Interviewer: An aspartate in a helical stretch of the target has much of a nanobody's CDR2 gathered around it. The target is a GerMN domain-containing protein from Sinosporangium siamense.

Target sequence: MTGCGIPASLPFDAGQPPGGLGSGERLFFVLDGRLQSVARVGPGMREPVSRLRLLFAGPDEDETASGLSTALPAGLTVASASSDGTRLLLSLSGAASIPSLGLRQIACTAAEDDLFDVRITLGDRPLGTHSCPTDL

Starting nanobody: QVQLVESGGGLVQPGGSLRLSCAASGFTFSSYYMYWVRQAPGKGPEWLSHMGPIGGTKKYTDSVKGRFTISRDNAKNTLYLQMNSLKPDDTAVYYCVALPLLGDDKDYWGQGTQVTVSS

Predicted structure:
């Protein structure tokens, strides 16, 4: 075998790996009664509505095994969404109410650098404007 | 220090098979999502597959589903990618990536291993 002399398993820093690619987006579930961010692996940051749909589906098997849960009611769906530049205007359906911890899950999951808060309507009921606290 | 070291790449004929390995150290491997990304020359990176810390979730992109199999051995801190029915379009640098399930840390990337599928 006349090889080129390069070991098949050479660990080296030849070239910079792509930064941030394969990294996921954050969803906010509940751990021990508090908000806890989790990573989700994917092709990149999804739009806020897509992240919210993942949030509404609840924790997956690995997240549940780690003790994560949700305060959001089952059956919650996005009826419509739009942005006014810094605020996501979100219309939801499929539940009678959303607890305050669940509203924080929504606000933190939807947050982006330029999107500071979420105005939420559930059916015909306004639920106010919510933001992700940077924290306590 | 977090380290991810890929191996098992090489030159293979179309229709052939390779098994990639990724040896992990410097973190609690069983608390991390692990995934494979490839980057072909002149193209952006492409997510291929990932699996959760306990293997409760496994996902594949459509272009590799049915041909590639992701697996992990948490006792050996090793991630695997079995690649079958390889095509010239699979030629790329393949990266192992680790992302903690909980929290705020960035993902960690290996240095990659070259896979070349050519006659």
């Amino acid at each position: 075998m006349t090889g080129c002399g390069i070991p098949a398993s050479l660990p080296f820093d030849a070239g910079q790996p792509p930064g941030g690619l394969g990294s996921g987006e954050r969803l906010f579930f509940v751990l021990d009664g508090r908000l806890q961010s989790v990573a989700r692996v994917g092709p990149g940051m999804r739009e806020p509505v897509s992240r919210l749909r993942l949030l509404f589906a609840g924790p997956d098997e690995d997240e549940t095994a780690s003790g994560l849960s949700t305060a959001l009611p089952a059956g919650l769906t996005v009826a419509s969404a739009s942005s006014d530049g810094t605020r996501l205007l979100l219309s939801l359906s499929g539940a009678a109410s959303i607890p305050s911890l669940g509203l924080r899950q929504i606000a933190c999951t939807a947050a982006e650098d330029d999107l500071f808060d979420v105005r939420i309507t559930l059916g015909d009921r306004p639920l106010g404007t919510h933001s992700c606290p940077t924290d306590l | 220090q977090v380290q991810l070291v890929e191996s098992g790449g090489g030159l293979v004929q179309p229709g052939g098979s390779l098994r990639l390995s990724c040896a992990a150290s410097g973190f609690t491997f069983s608390s991390y999502y692990m995934y494979w990304v490839r980057q072909a020359p002149g193209k952006g990176p492409e997510w291929l597959s990932h699996m959760g810390p306990i293997g409760g979730t496994k996902k594949y992109t459509d272009s590799v589903k049915g041909r590639f199999t992701i697996s992990r051995d948490n006792a050996k801190n090793t991630l695997y990618l079995q690649m079958n029915s390889l095509k010239p379009d699979d030629t790329a640098v393949y990266y192992c990536v680790a992302l903690p399930l909980l929290g705020d840390d960035k993902d960690y990337w290996g240095q990659g291993t070259q896979v070349t599928v050519s006659s």

Numbering is sequential along each chain. How do the two meet?

Designer: That aspartate is D62. The binder's CDR3 lies against the target strand around S37 and A39, while its framework touches a proline-rich target loop. All structures and outcomes here are computed, with no experimental confirmation.

Interviewer: Binder L101, in CDR3, touches target E63 and forms a backbone hydrogen bond with A39. Does L101Y strengthen or weaken the complex?

Designer: It is predicted to weaken it greatly. No reliable pose emerges, and the ring may be too bulky between strand and helix.

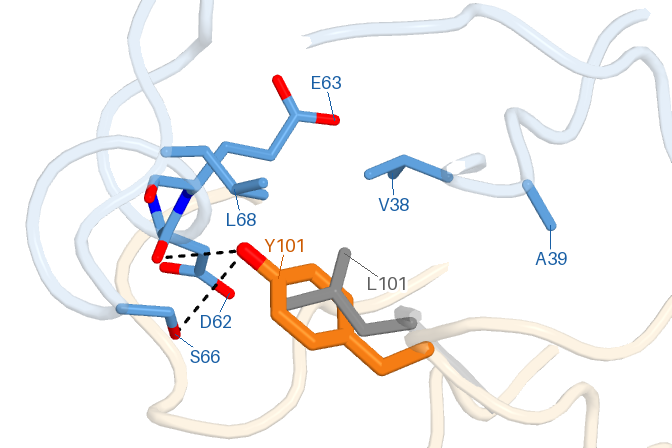
L101Y near target A39 and E63, with the old side chain gray, the new one orange and target residues blue. The close-ups each come from a single predicted structure, whose polar contacts are dashed; the description keeps to bonds found in a majority of the models.

Interviewer: Does L101F, replacing the same leucine, strengthen the binder's hold?

Designer: No, predicted binding gets weaker, and the pose is again uncertain. The loss is smaller without the hydroxyl, but the ring itself seems unwelcome.

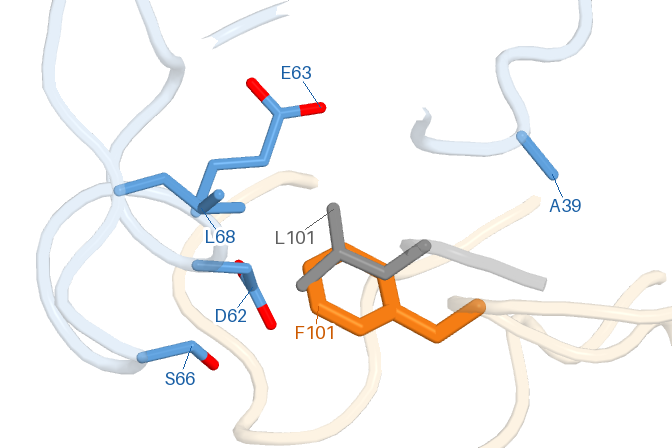
L101F near target A39, E63 and L68.

Interviewer: Binder P53, in CDR2, rests on target D62. Is P53I a stronger binder, a weaker one, or no change?

Designer: A much weaker one, as modelled, with no dependable placement. Proline's rigidity may shape the loop around D62.

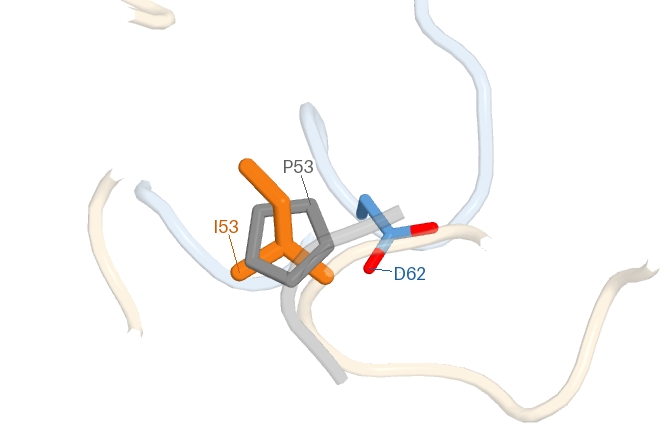
P53I, overlaid on the parent's pose, beside target D62.

Interviewer: Binder H50, also in CDR2, touches target V41. Is H50Y a downgrade from the parent, our best design so far?

Designer: No, essentially a lateral move in the prediction. The pose shifts, and tyrosine keeps the contact and hydrogen-bonds to V41's backbone, without evident benefit.

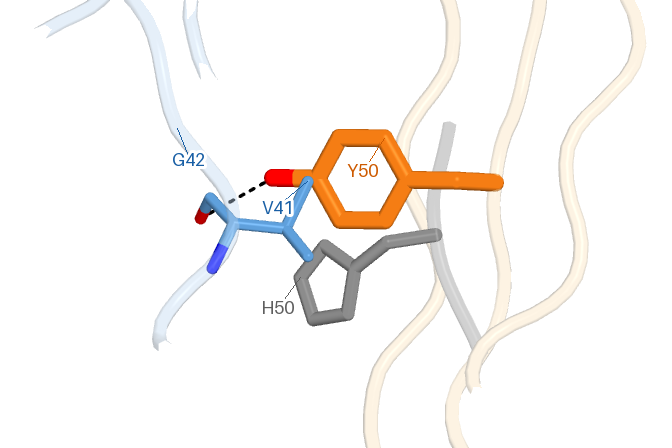
H50Y beside target V41 and G42.

Interviewer: Binder T57, in CDR2, touches target D60 and hydrogen-bonds to D62. Is T57D tighter or looser?

Designer: Looser, by the prediction, and its pose is unresolved. A negative charge probably repels those aspartates.

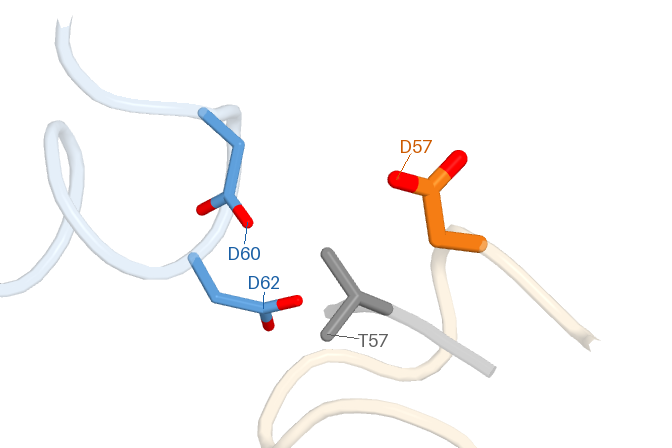
T57D beside target D60 and D62.

Interviewer: Binder G103, in CDR3, makes a backbone hydrogen bond with target S37. Does G103L strengthen or weaken the complex?

Designer: It strengthens the modelled complex and becomes the parent. Leucine keeps that bond and lies against target R26, S37, V38 and A39, probably covering surface that glycine leaves bare. The pose shifts too: binder W109 trades target P17 for L10 and P11, and binder P45 leaves P18.

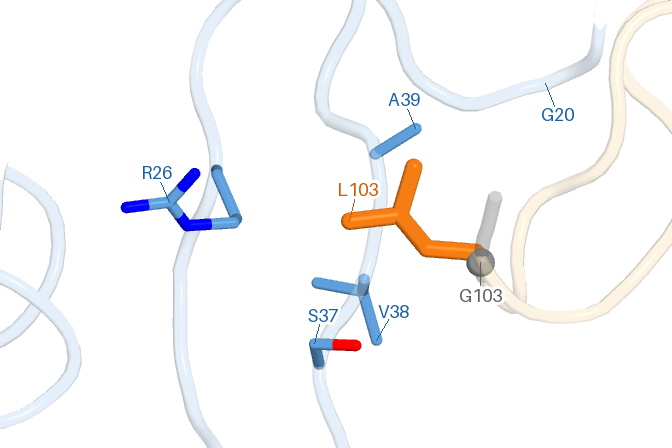
G103L near target R26 and S37 to A39, with the old binder overlaid on the new pose.

Interviewer: Binder D107, in CDR3, has no steady contact with the target. Does D107L improve the hold?

Designer: No, predicted binding gets much weaker, with no trustworthy pose. The contacts don't explain this, though the aspartate might support CDR3's shape.

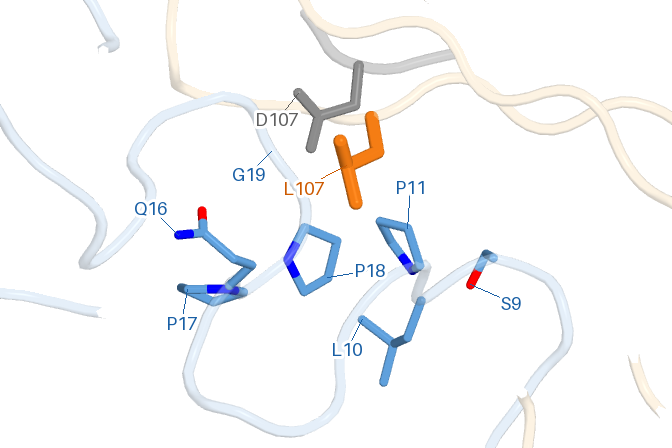
D107L, overlaid on the parent's pose, near target L10, P11 and P17.

Interviewer: Binder L103 now covers target R26 and S37 to A39. Where does L103Q fall: stronger, weaker or unchanged?

Designer: Far weaker in the prediction, without a settled pose. Glutamine has the reach, so its polar amide is probably the mismatch.

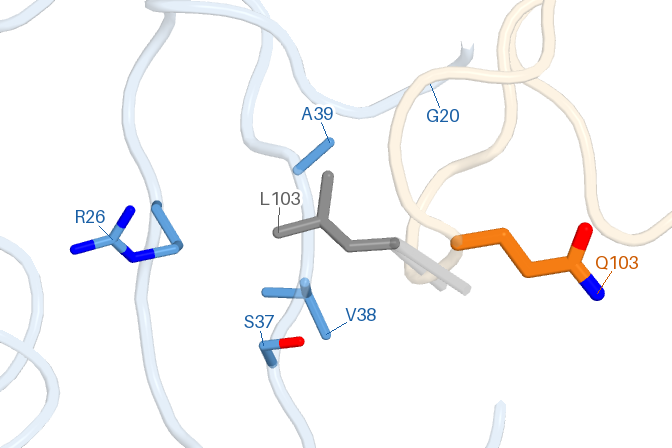
L103Q, overlaid on the parent's pose, near target R26, V38 and A39.

Interviewer: In this parent, binder T57 has a backbone hydrogen bond to target D62. Is T57K a downgrade?

Designer: No, a large predicted upgrade, and the new parent. Lysine forms salt bridges with target D60 and D62. Together with T57D, this suggests that charge matters here. As the pose shifts, binder Y33 hydrogen-bonds to target A39's backbone and binder H50 meets L21, while binder I54 leaves A65 and G56 loses its bond to D62.

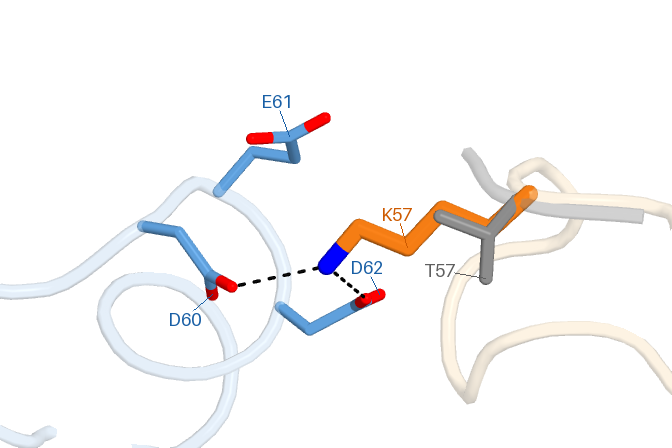
T57K near target D60 and D62, with the old binder overlaid on the new pose.

Interviewer: Binder Y35, in CDR1, now touches target P17. Is Y35W tighter or looser?

Designer: Neither, as predicted affinity roughly matches the parent's. Tryptophan reaches target P17, P18 and L21, so there seems to be room but little to gain. We keep tyrosine.

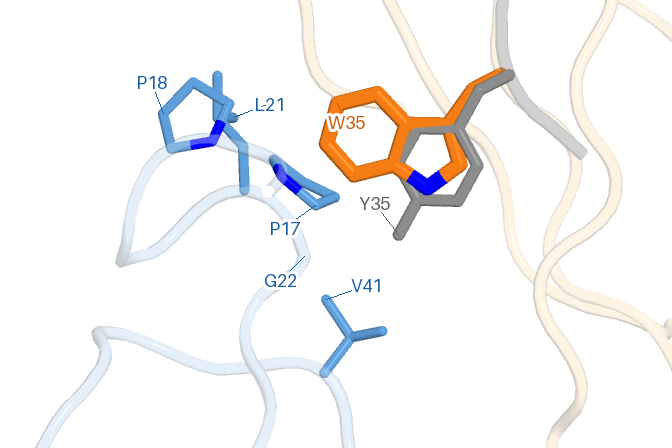
Y35W near target P17, P18 and L21.

Interviewer: L103G restores glycine where the binder's leucine covers target R26 and the strand. With K57 present, does that strengthen or weaken the complex?

Designer: It greatly weakens the computed complex. The backbone bond to target S37 survives, but the side-chain packing goes, which points to that packing as leucine's contribution. In the shifted pose, binder Y35 moves from target P17 to V41, and binder W47 and D104 lose A14 and Q36 respectively.

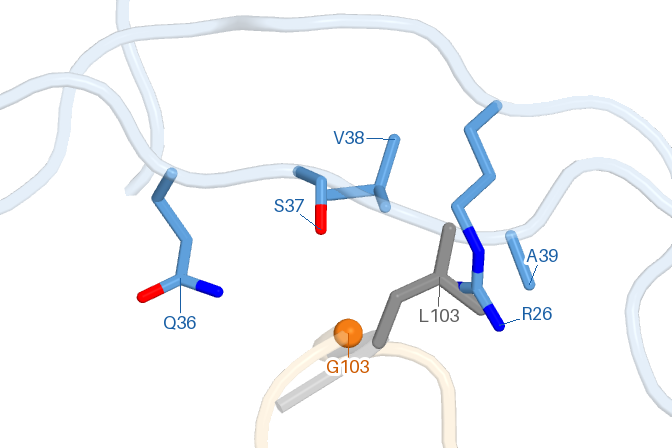
L103G near target R26, S37 and A39.

Interviewer: Binder P100, in CDR3, only grazes target A39. Does P100T strengthen the hold?

Designer: No, expected binding drops sharply and the pose is uncertain. So light a contact hardly explains it. Proline may instead hold the following leucines in position.

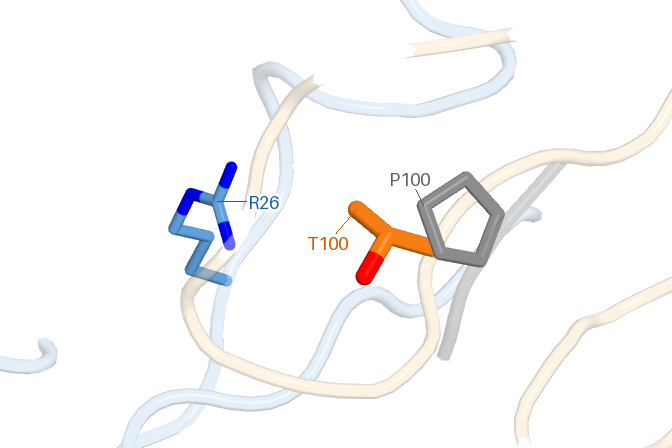
P100T near target R26.

Interviewer: Binder P53 still rests on target D62. Is P53F stronger, weaker or unchanged?

Designer: Much weaker, as predicted, with no clear pose. Like isoleucine, phenylalanine adds bulk and removes proline's backbone constraint, and either could be responsible.

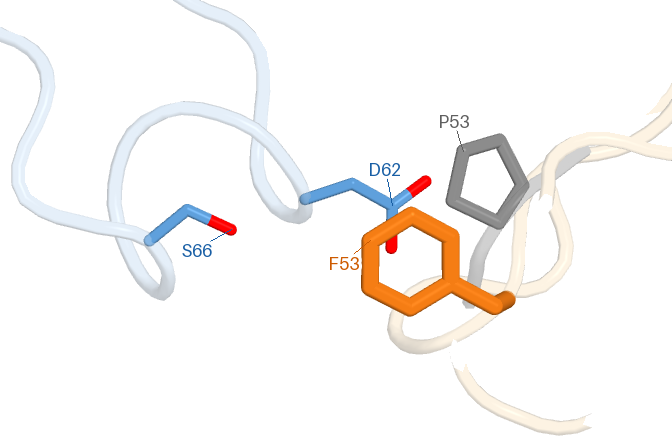
P53F near target D62 and S66.

Interviewer: Binder L101 still touches target E63 and bonds to A39. Is L101V a downgrade?

Designer: Yes, a large predicted one. Valine keeps both contacts and adds target V38. Elsewhere, binder Y35 gains target P18 and L21, while binder Y33 loses its bond to A39 and H50 loses L21. With both larger and smaller side chains faring worse, leucine's particular shape seems to matter.

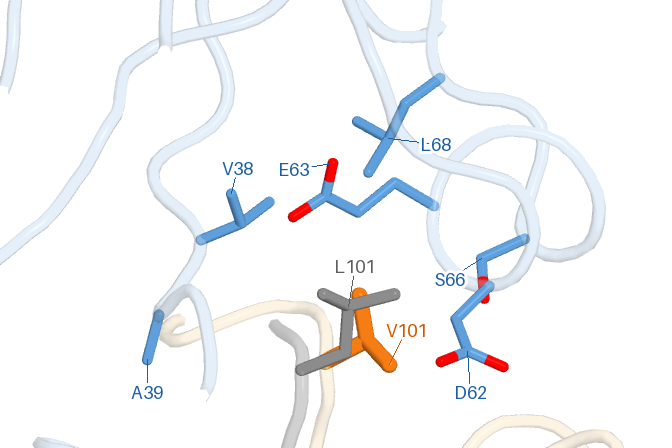
L101V near target V38, A39 and E63.

Interviewer: Binder D104, in CDR3, hydrogen-bonds to target Q36. Is D104N tighter or looser?

Designer: Neither, with predicted affinity about level. Asparagine keeps the bond, although binder W109 loses target F12. The charge appears dispensable in this pose, and the parent stays.

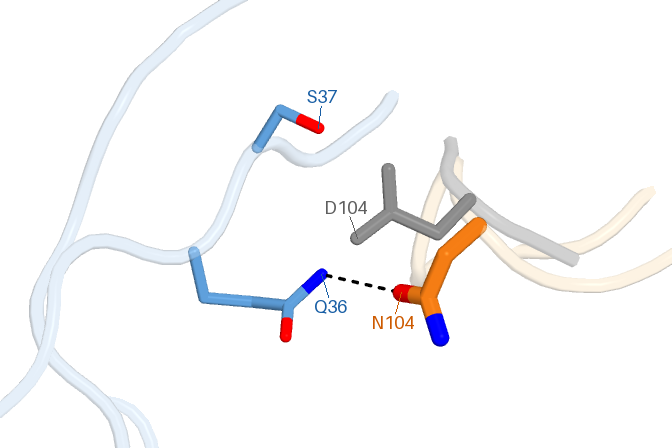
D104N beside target Q36 and S37.

Interviewer: Binder L102, in CDR3, sits against target Q36 and L68. Does L102N strengthen or weaken the complex?

Designer: It weakens it greatly in the prediction. Asparagine touches and hydrogen-bonds to Q36 but gives up L68. The pose shifts, and binder H50 loses target L21. The new bond apparently cannot replace the hydrophobic contact.

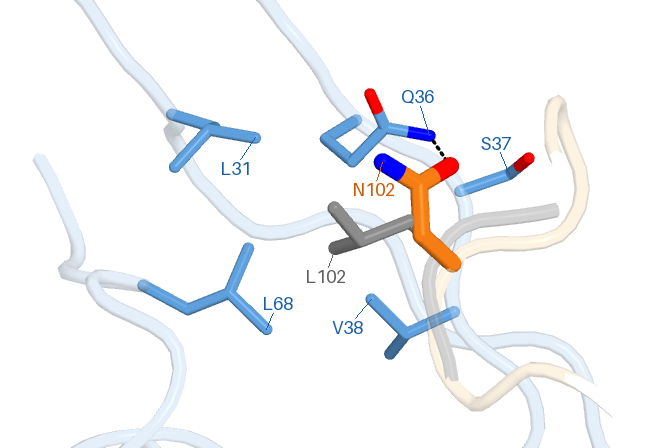
L102N near target Q36 and L68.

Interviewer: Does L102D, replacing that same leucine against Q36 and L68, strengthen the hold?

Designer: No, modelled binding gets far weaker, and no convincing pose appears. Burying a charge beside target L68 is probably costly.

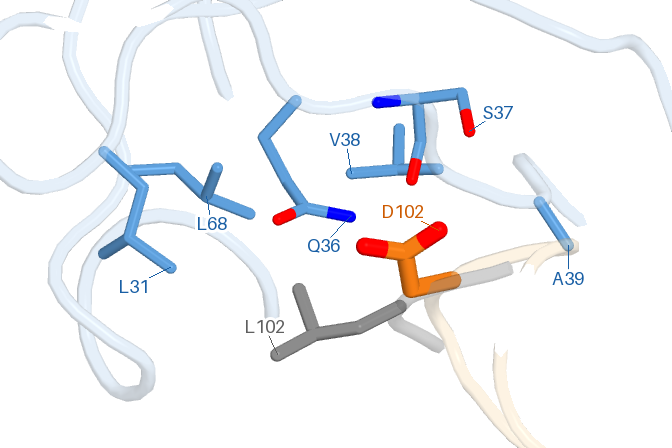
L102D, overlaid on the parent's pose, near target L31, Q36 and L68.

Interviewer: Which design comes out best overall?

Designer: The one carrying G103L and T57K. It is predicted to bind far better than the start, and its interface is modelled with confidence.

Final sequence: QVQLVESGGGLVQPGGSLRLSCAASGFTFSSYYMYWVRQAPGKGPEWLSHMGPIGGKKKYTDSVKGRFTISRDNAKNTLYLQMNSLKPDDTAVYYCVALPLLLDDKDYWGQGTQVTVSS

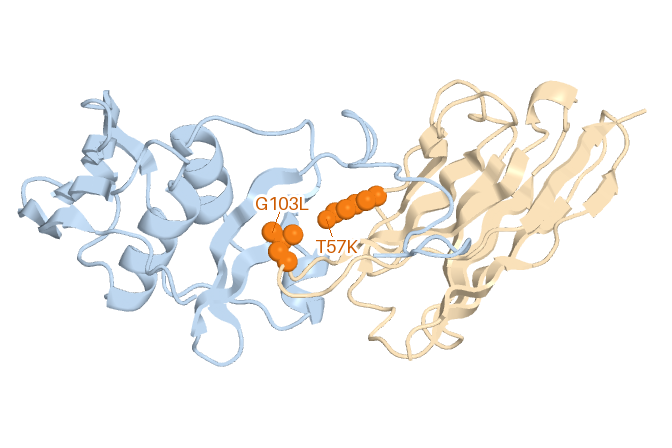
The final complex, with the target pale blue, the binder pale orange and the side chains of G103L and T57K as orange spheres.

Interviewer: What does this target want from a binder?

Designer: The predictions favor leucines at binder positions 101, 102 and 103, packed respectively against target E63, against Q36 and L68, and across R26 and the strand, with backbone bonds to A39 and S37. They also favor lysine at 57, facing target D60 and D62, and prolines at 53 and 100, probably for loop shape. Binder framework residues P45, W47, Y95 and W109 cover the target loop from L10 to P18, though no substitution tests them.

Binder positions 35, 50 and 104 tolerate the similar side chains tried, without predicted gain. The predictions argue against aromatic rings or valine at 101, polar residues at 102, glycine or glutamine at 103, and a negative charge at 57. They also disfavor leucine in place of D107, so a residue without a steady target contact is not necessarily free to change.